# Substitutions in a minibinder against an Actinomycetes phosphohydrolase

The target is a phosphohydrolase from Actinomycetes, or possibly one domain of it.

Target sequence: MPFEELPAGTPWDVDPVEAARPGPPSVREALDLARRLHDGQLDKTGAPYFEHPREVARRLTTTNEQIVGLLHDVVEDTPCTLDDLRAEGFEEIVVTAVDAVTKRAGESLEASMARVLAEPSGLALRVKRADLSHNADPTRLARLDAGTRTRLLDKYARSAELLGTTVPAVLVEFGVEATPEPA

Starting binder sequence: GTRALLDQAADMDREDNPLAREAALAVLKEAAAAALRTPDPRLRRAYKERFFELLRIYNRQKNHNQ

Predicted starting complex, target first:
Amino acid sequence: MPFEELPAGTPWDVDPVEAARPGPPSVREALDLARRLHDGQLDKTGAPYFEHPREVARRLTTTNEQIVGLLHDVVEDTPCTLDDLRAEGFEEIVVTAVDAVTKRAGESLEASMARVLAEPSGLALRVKRADLSHNADPTRLARLDAGTRTRLLDKYARSAELLGTTVPAVLVEFGVEATPEPA
Amino acid sequence: GTRALLDQAADMDREDNPLAREAALAVLKEAAAAALRTPDPRLRRAYKERFFELLRIYNRQKNHNQ
């Protein structure tokens, strides 16, 4: 039988061998897509931005949670759209959750968190709590200047409150160890 | 077509100018949408590769102005 030769590692899609399998993209395929979409972006500490969605996904447990965790900022922070995700074969449960966690321009924090809570599968809420656990990680916050750290902590505390929880509870939920307070 | 949009984005992104970069991002979003509609899978794949190449350049230059 003739072999169909396709380039490995096409930017948008999965490995052609994996794309021939029944079913939606795997966690590895979502990871590869998110890595390429965020390539060259930096976070507030100057680290590669992709470290954030990777760690969020590592803290999650189900396939759908991990995929949404990897993709949760691609619509917000890259030119990727929800329709691009559909074209790549991601299931609507994933696309709907990514949509729910994507902040709209000019949207209040209250409206954003209300949309997370309203997402029917519960994926958006679970992923948003993992997101908060990484954003509010004491070791990451310690790398920021005091003004930025205070402002972000206030935002994260308010976000957690709007989701019906607290930052300390979210840190415990995802096993984030506290660091000693600086002297 | 799609190639023309990608070439336009590349030209705009070579300028270290926030307005030109914002315009390059808009062209990149349009090129991505057009690539999805390209029926030839080899051509679609080639356009996606160029899109990610330009996106990486755009992302690096954005960091310098933030």

All structures and binding outcomes described here are computed predictions, not measurements.

## Design 1: N59Y

N59Y is evaluated against the starting binder, our first reference, and the predicted effect on binding is unfavorable. N59, on binder helix 3, hydrogen-bonds to the backbone of target L37 and D39, rests against G40 and Q41, and also hydrogen-bonds to Q41. The tyrosine variant cannot be placed reliably on the target, so its contacts are unknown. A compact amide may suit this binding geometry better than a bulky ring. N59 stays.

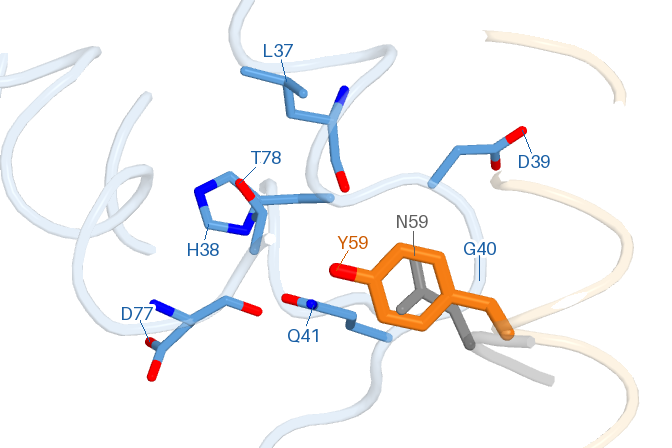
N59Y overlaid on the reference pose, with the old side chain in gray, the new one in orange, and target residues including L37, D39, G40 and Q41 in blue. Each close-up shows one of several predicted models, with close polar atoms joined by dashes; only those that persist from model to model count as bonds in the text.

## Design 2: L25F

The binder bearing L25F is predicted to outperform the reference by a wide margin. On binder helix 2, leucine lies against target P79, whereas phenylalanine reaches both T78 and P79. The binder also shifts, bringing its K29 against target T81 and its L36 against target E88. Aromatic rings pack well on proline, so fuller coverage of this loop is a plausible source of the gain. The L25F variant becomes the reference.

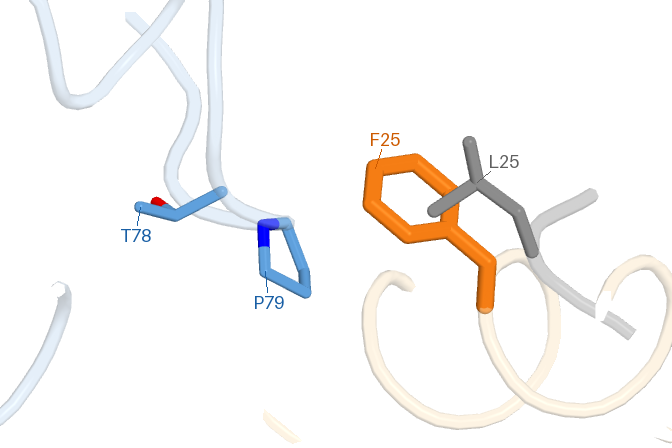
L25F beside target T78 and P79.

## Design 3: E49R

Versus the reference, the E49R variant is predicted to be much the weaker binder. E49, on binder helix 3, forms a salt bridge with target R36, which the new arginine only grazes. Binder K29 also loses contact with target T81, and binder F52 with target L33. Replacing an attractive charge pair with two positive charges is the likely cause. E49 is retained.

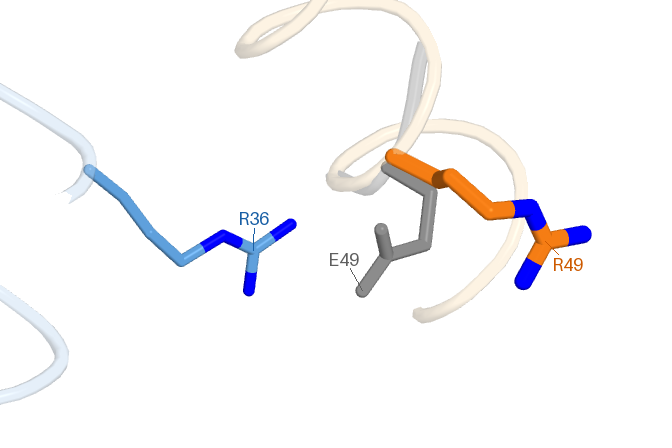
E49R with target R36.

## Design 4: F52L

For F52L, the prediction reads as a large loss in affinity. F52, on binder helix 3, lies across L33, R36 and L37 of a target helix. The leucine variant yields no dependable binding arrangement. Leucine is also hydrophobic, so we may infer that the breadth and shape of the ring matter here. The reference keeps F52.

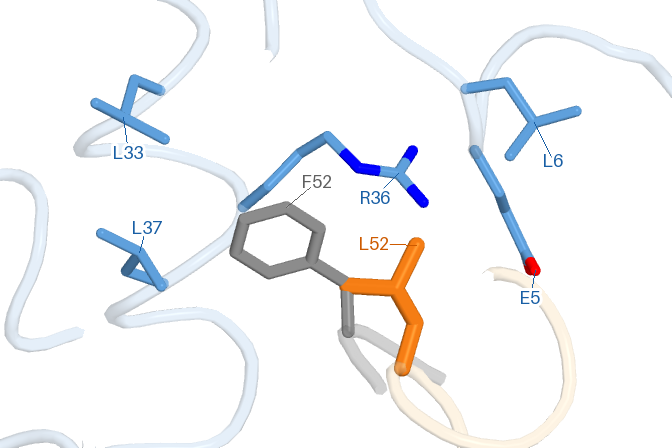
F52L with target residues including L33, R36 and L37.

## Design 5: F25A

When F25A is assessed, the computed effect on binding is unfavorable. The phenylalanine on binder helix 2 covers target T78 and P79, but alanine holds no lasting contact, and the binder changes position. A methyl group appears too short to stand in for the ring against this loop. F25 remains.

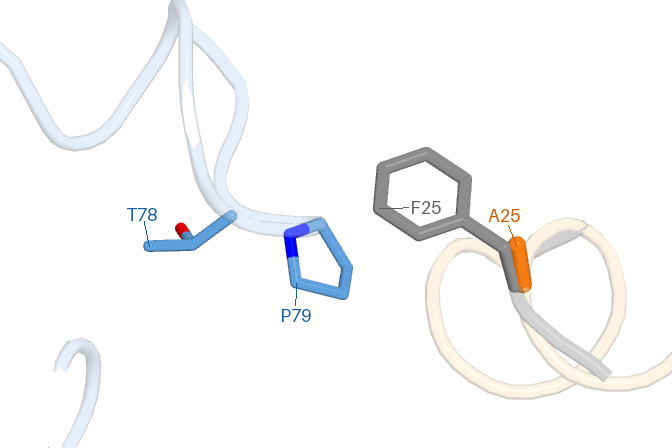
F25A beside target T78 and P79.

## Design 6: N59Y

The binder bearing N59Y, now alongside F25, is predicted to fall far short of the reference. Binder N59 hydrogen-bonds to the backbone of target L37 and D39 and lies against G40 and Q41. With tyrosine, the placement of the binder is again uncertain. Losing the amide's close fit could be responsible, though there are no reliable new contacts to confirm this. The substitution is set aside.

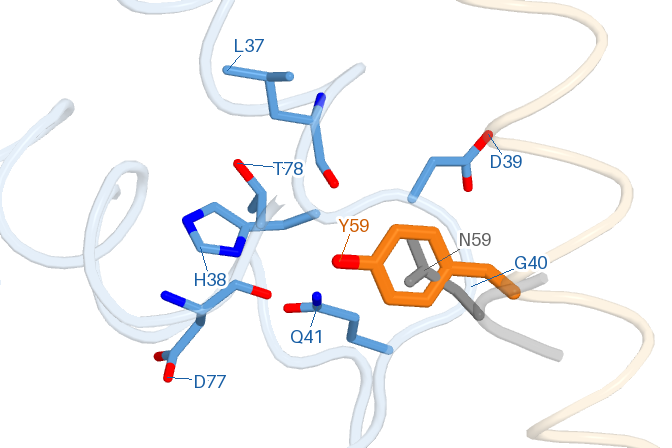
N59Y overlaid on the reference pose, near target L37 through Q41, D77 and T78.

## Design 7: F25G

Compared with the reference, the F25G variant is expected to bind far more weakly. Packing against target T78 and P79 dwindles to a glancing touch on P79. Glycine removes the side chain and also tends to destabilize helices, which may explain why it costs more than alanine in binder helix 2. F25 is kept.

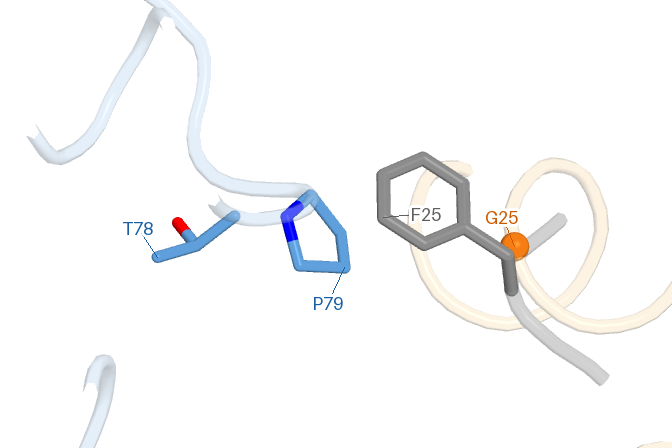
F25G beside target T78 and P79.

## Design 8: L28M

The prediction for L28M points to a large drop in affinity. L28, on binder helix 2, sits against target P79, while the methionine variant has no well-defined position on the target. A flexible, unbranched chain may fill the space less well than leucine, but the contacts do not explain so large an effect. L28 stays.

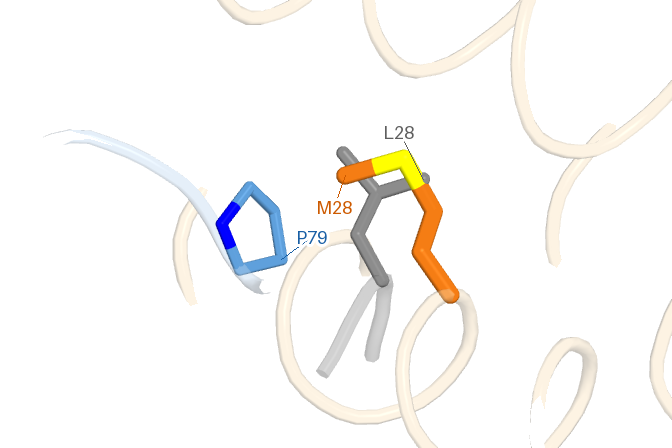
L28M with target P79.

## Design 9: N59K

N59K is evaluated next, and the predicted effect on binding is strongly unfavorable. Binder N59 bonds to the backbone of target L37 and D39 and touches G40 and Q41; no trustworthy complex emerges with lysine. Lysine is longer, charged and unable to accept hydrogen bonds, so it probably cannot reproduce the amide's fit. The reference is unchanged.

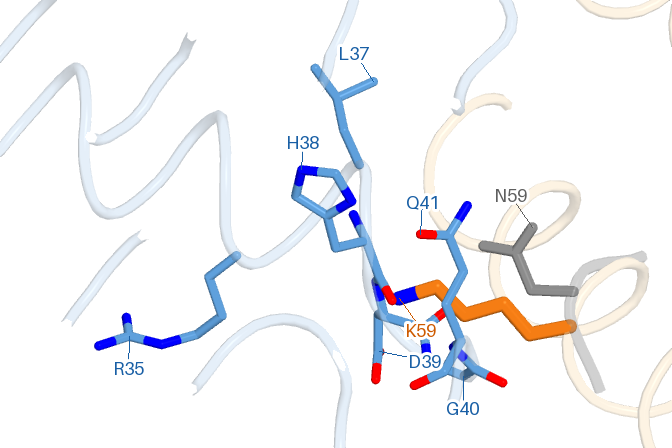
N59K overlaid on the reference pose, near target R35 and L37 through Q41.

## Design 10: A32F

The binder bearing A32F outperforms the reference in the predictions. Alanine, on binder helix 2, scarcely reaches target D84, whereas phenylalanine nestles against L37, C80 and D84. The binder resettles, so that its F51 meets target P79 and its N59 gives up the hydrogen bond to the target L37 backbone. The ring seems to fill unused space, with enough added packing to outweigh the lost bond. L25F+A32F becomes the reference.

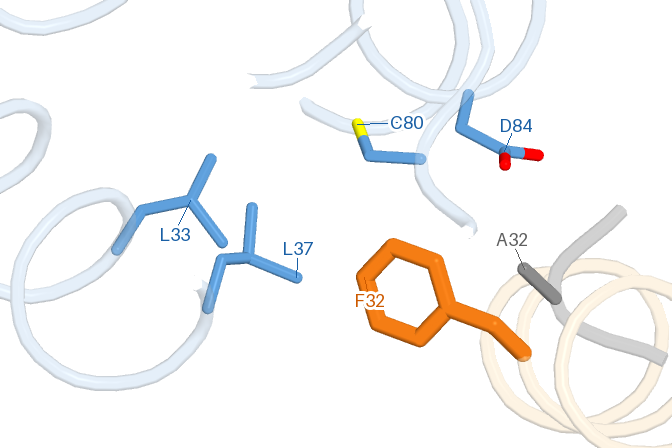
A32F among target L33, L37, C80 and D84.

## Design 11: D7Q

Versus the reference, the D7Q variant is predicted to be about as good a binder. Position 7 lies on binder helix 1, and neither aspartate nor glutamine makes sustained contact with the target. Removing this charge away from the interface appears to matter little, and the substitution is not carried forward.

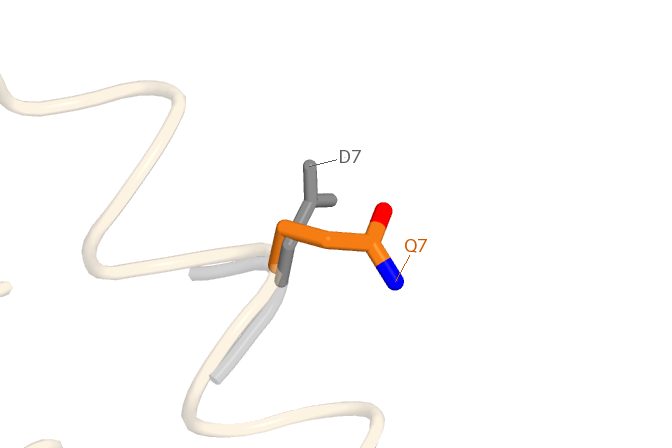
D7Q, with no target residue near enough to show.

## Design 12: H64R

For H64R, the prediction suggests no real difference in affinity. Position 64 is near the binder's C terminus, on helix 3, and neither histidine nor arginine engages the target consistently. The added positive charge apparently finds no partner. H64 is retained.

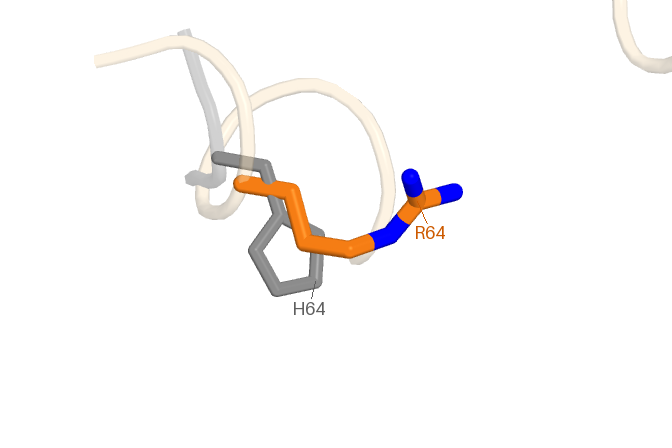
H64R, with no target residue close enough to appear.

## Design 13: K29A

On evaluation, the computed effect of K29A on binding is neutral. Lysine, on binder helix 2, leans on target P79 and T81. Alanine keeps only the P79 contact, and binder F51 also parts from target P79. These lost contacts seem to contribute little, a reminder that a side chain can touch the target without being essential. The reference keeps K29.

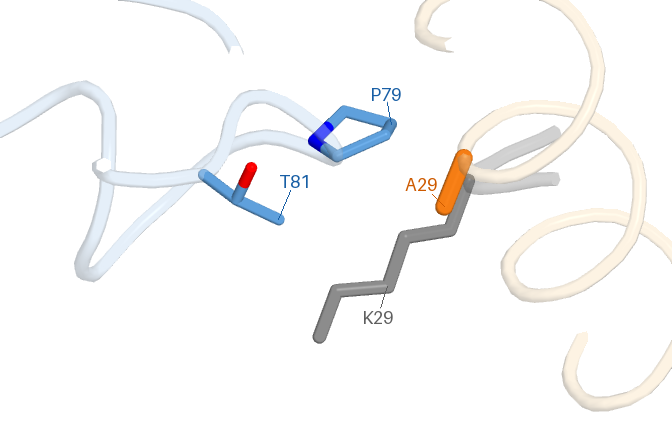
K29A beside target P79 and T81.

## Design 14: N59Y

The binder bearing N59Y, this time on the L25F+A32F background, is predicted to perform like the reference. Binder N59 hydrogen-bonds to the target D39 backbone and rests on G40 and Q41. Tyrosine instead bonds to the target L37 backbone and to Q41, and lies along H38 through Q41. The binder shifts, leaving its R56 near the like charge of target R36, which may offset the broader packing.

This variant differs from design 6 only by A32F, so tolerance of tyrosine depends on that substitution, perhaps through the way it seats the binder. With no gain predicted, N59 stays.

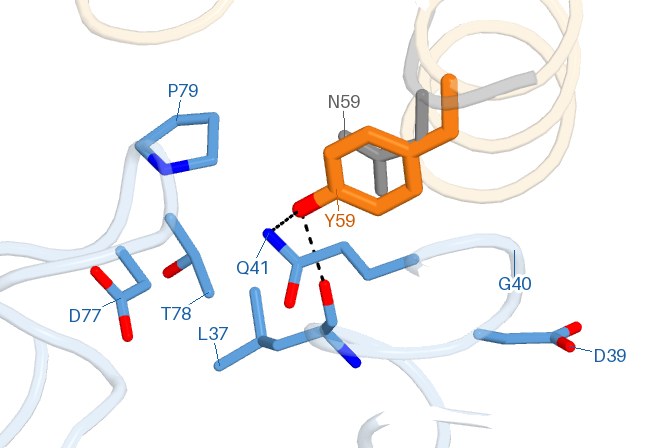
N59Y with target residues including L37, D39, G40 and Q41.

## Design 15: R45Q

Relative to the reference, the R45Q variant is expected to bind about equally well. Arginine, on binder helix 3, only brushes target V14, and glutamine makes no persistent contact. So marginal an interaction seems dispensable. The substitution is not adopted.

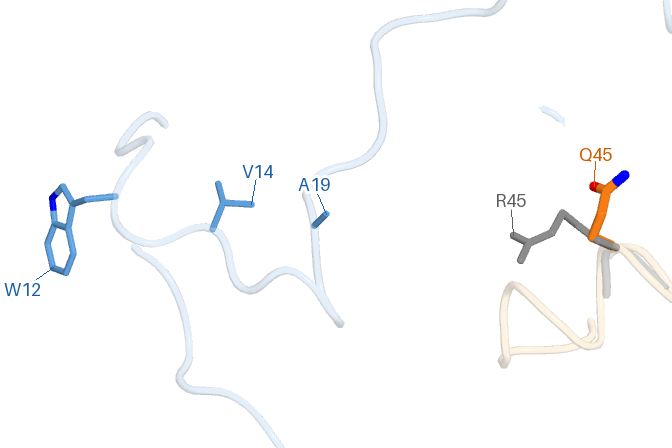
R45Q with target W12, V14 and A19.

## Design 16: N59R

The prediction for N59R indicates a loss in affinity. Binder N59 bonds to the target D39 backbone and touches G40 and Q41. Arginine keeps these contacts, adds hydrogen bonds to the backbone of target L37 and D77, and reaches H38. Meanwhile the binder moves, and its L28 leaves target P79. The contacts alone do not explain the loss, but confining a long, charged side chain and stripping away its water may cost more than the new bonds return. N59 is kept.

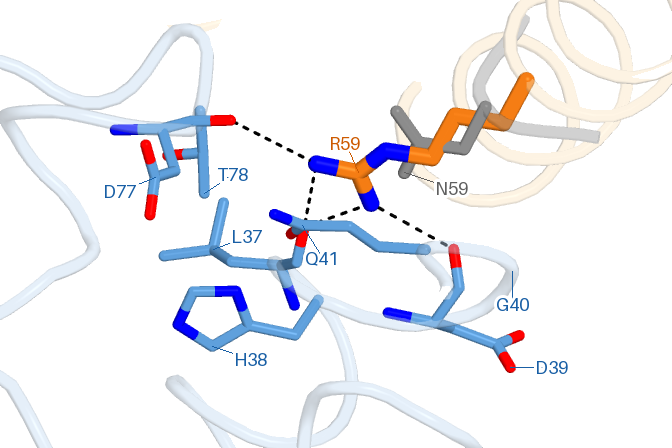
N59R near target L37 through Q41, D77 and T78.

## Design 17: D13L

D13L is evaluated for its effect on binding, and the prediction is favorable. Neither aspartate nor leucine at this position on binder helix 1 holds a contact with the target, and elsewhere binder L28 loses its contact with target P79. The interface therefore does not account for the gain. Leucine favors helices more than aspartate does and might steady the binder's own fold. The substitution is carried forward.

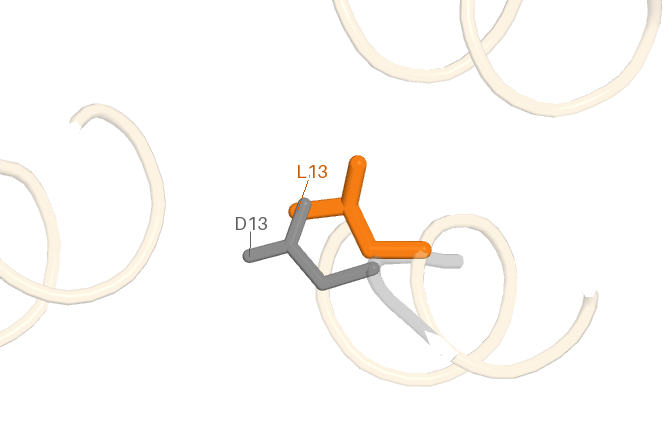
D13L, with no target residue near enough to be drawn.

## The final design: D13L+L25F+A32F

The best design of the series carries D13L+L25F+A32F. It is predicted to bind far better than the starting binder, and its interface is modelled with confidence.

Final binder sequence: GTRALLDQAADMLREDNPLAREAAFAVLKEAFAAALRTPDPRLRRAYKERFFELLRIYNRQKNHNQ

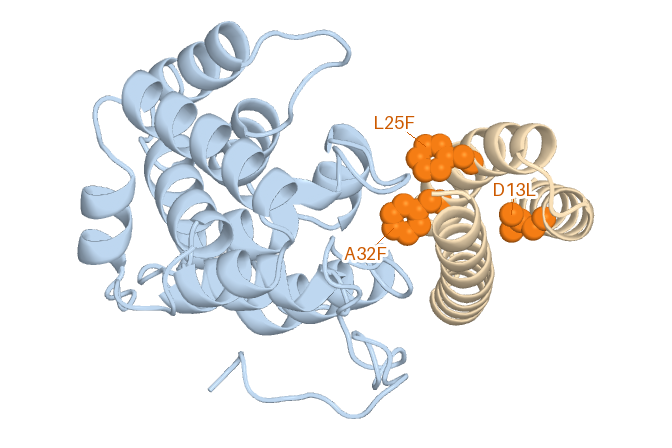
The final complex, with the target in pale blue, the binder in pale orange, and the side chains changed by D13L+L25F+A32F as orange spheres.

## What this target wants from a binder

The predictions favor an aromatic core presented by binder helices 2 and 3. Binder F25 covers target T78 and P79, binder F32 fits against target L37, C80 and D84, and binder F52 lies on target R36 and L37. At each position, phenylalanine ranks above every smaller residue examined. Binder F51 and L55 add packing on target L37 and P79, and binder L36 on target D84, A87 and E88, although no substitution tests them.

Around this core, the predictions favor complementary charges and hydrogen bonds to the target backbone. The clearest case is an acidic residue at binder position 49, opposite target R36. Binder R37, K48 and R56 form salt bridges with target D84, E88 and D39, respectively, and binder N63 bonds to the target G40 backbone, but their contributions are untested. At binder position 59, facing the target loop from D39 to Q41, asparagine is the most dependable choice, and tyrosine matches it only with F32 present. Away from the interface, leucine is favored over aspartate at binder position 13, while positions 7, 29, 45 and 64 tolerate the substitutions tried.

The binder changes to avoid, according to the predictions, are shrinking the aromatic side chains, reversing the charge at position 49, replacing L28 with methionine, and placing lysine or arginine at position 59.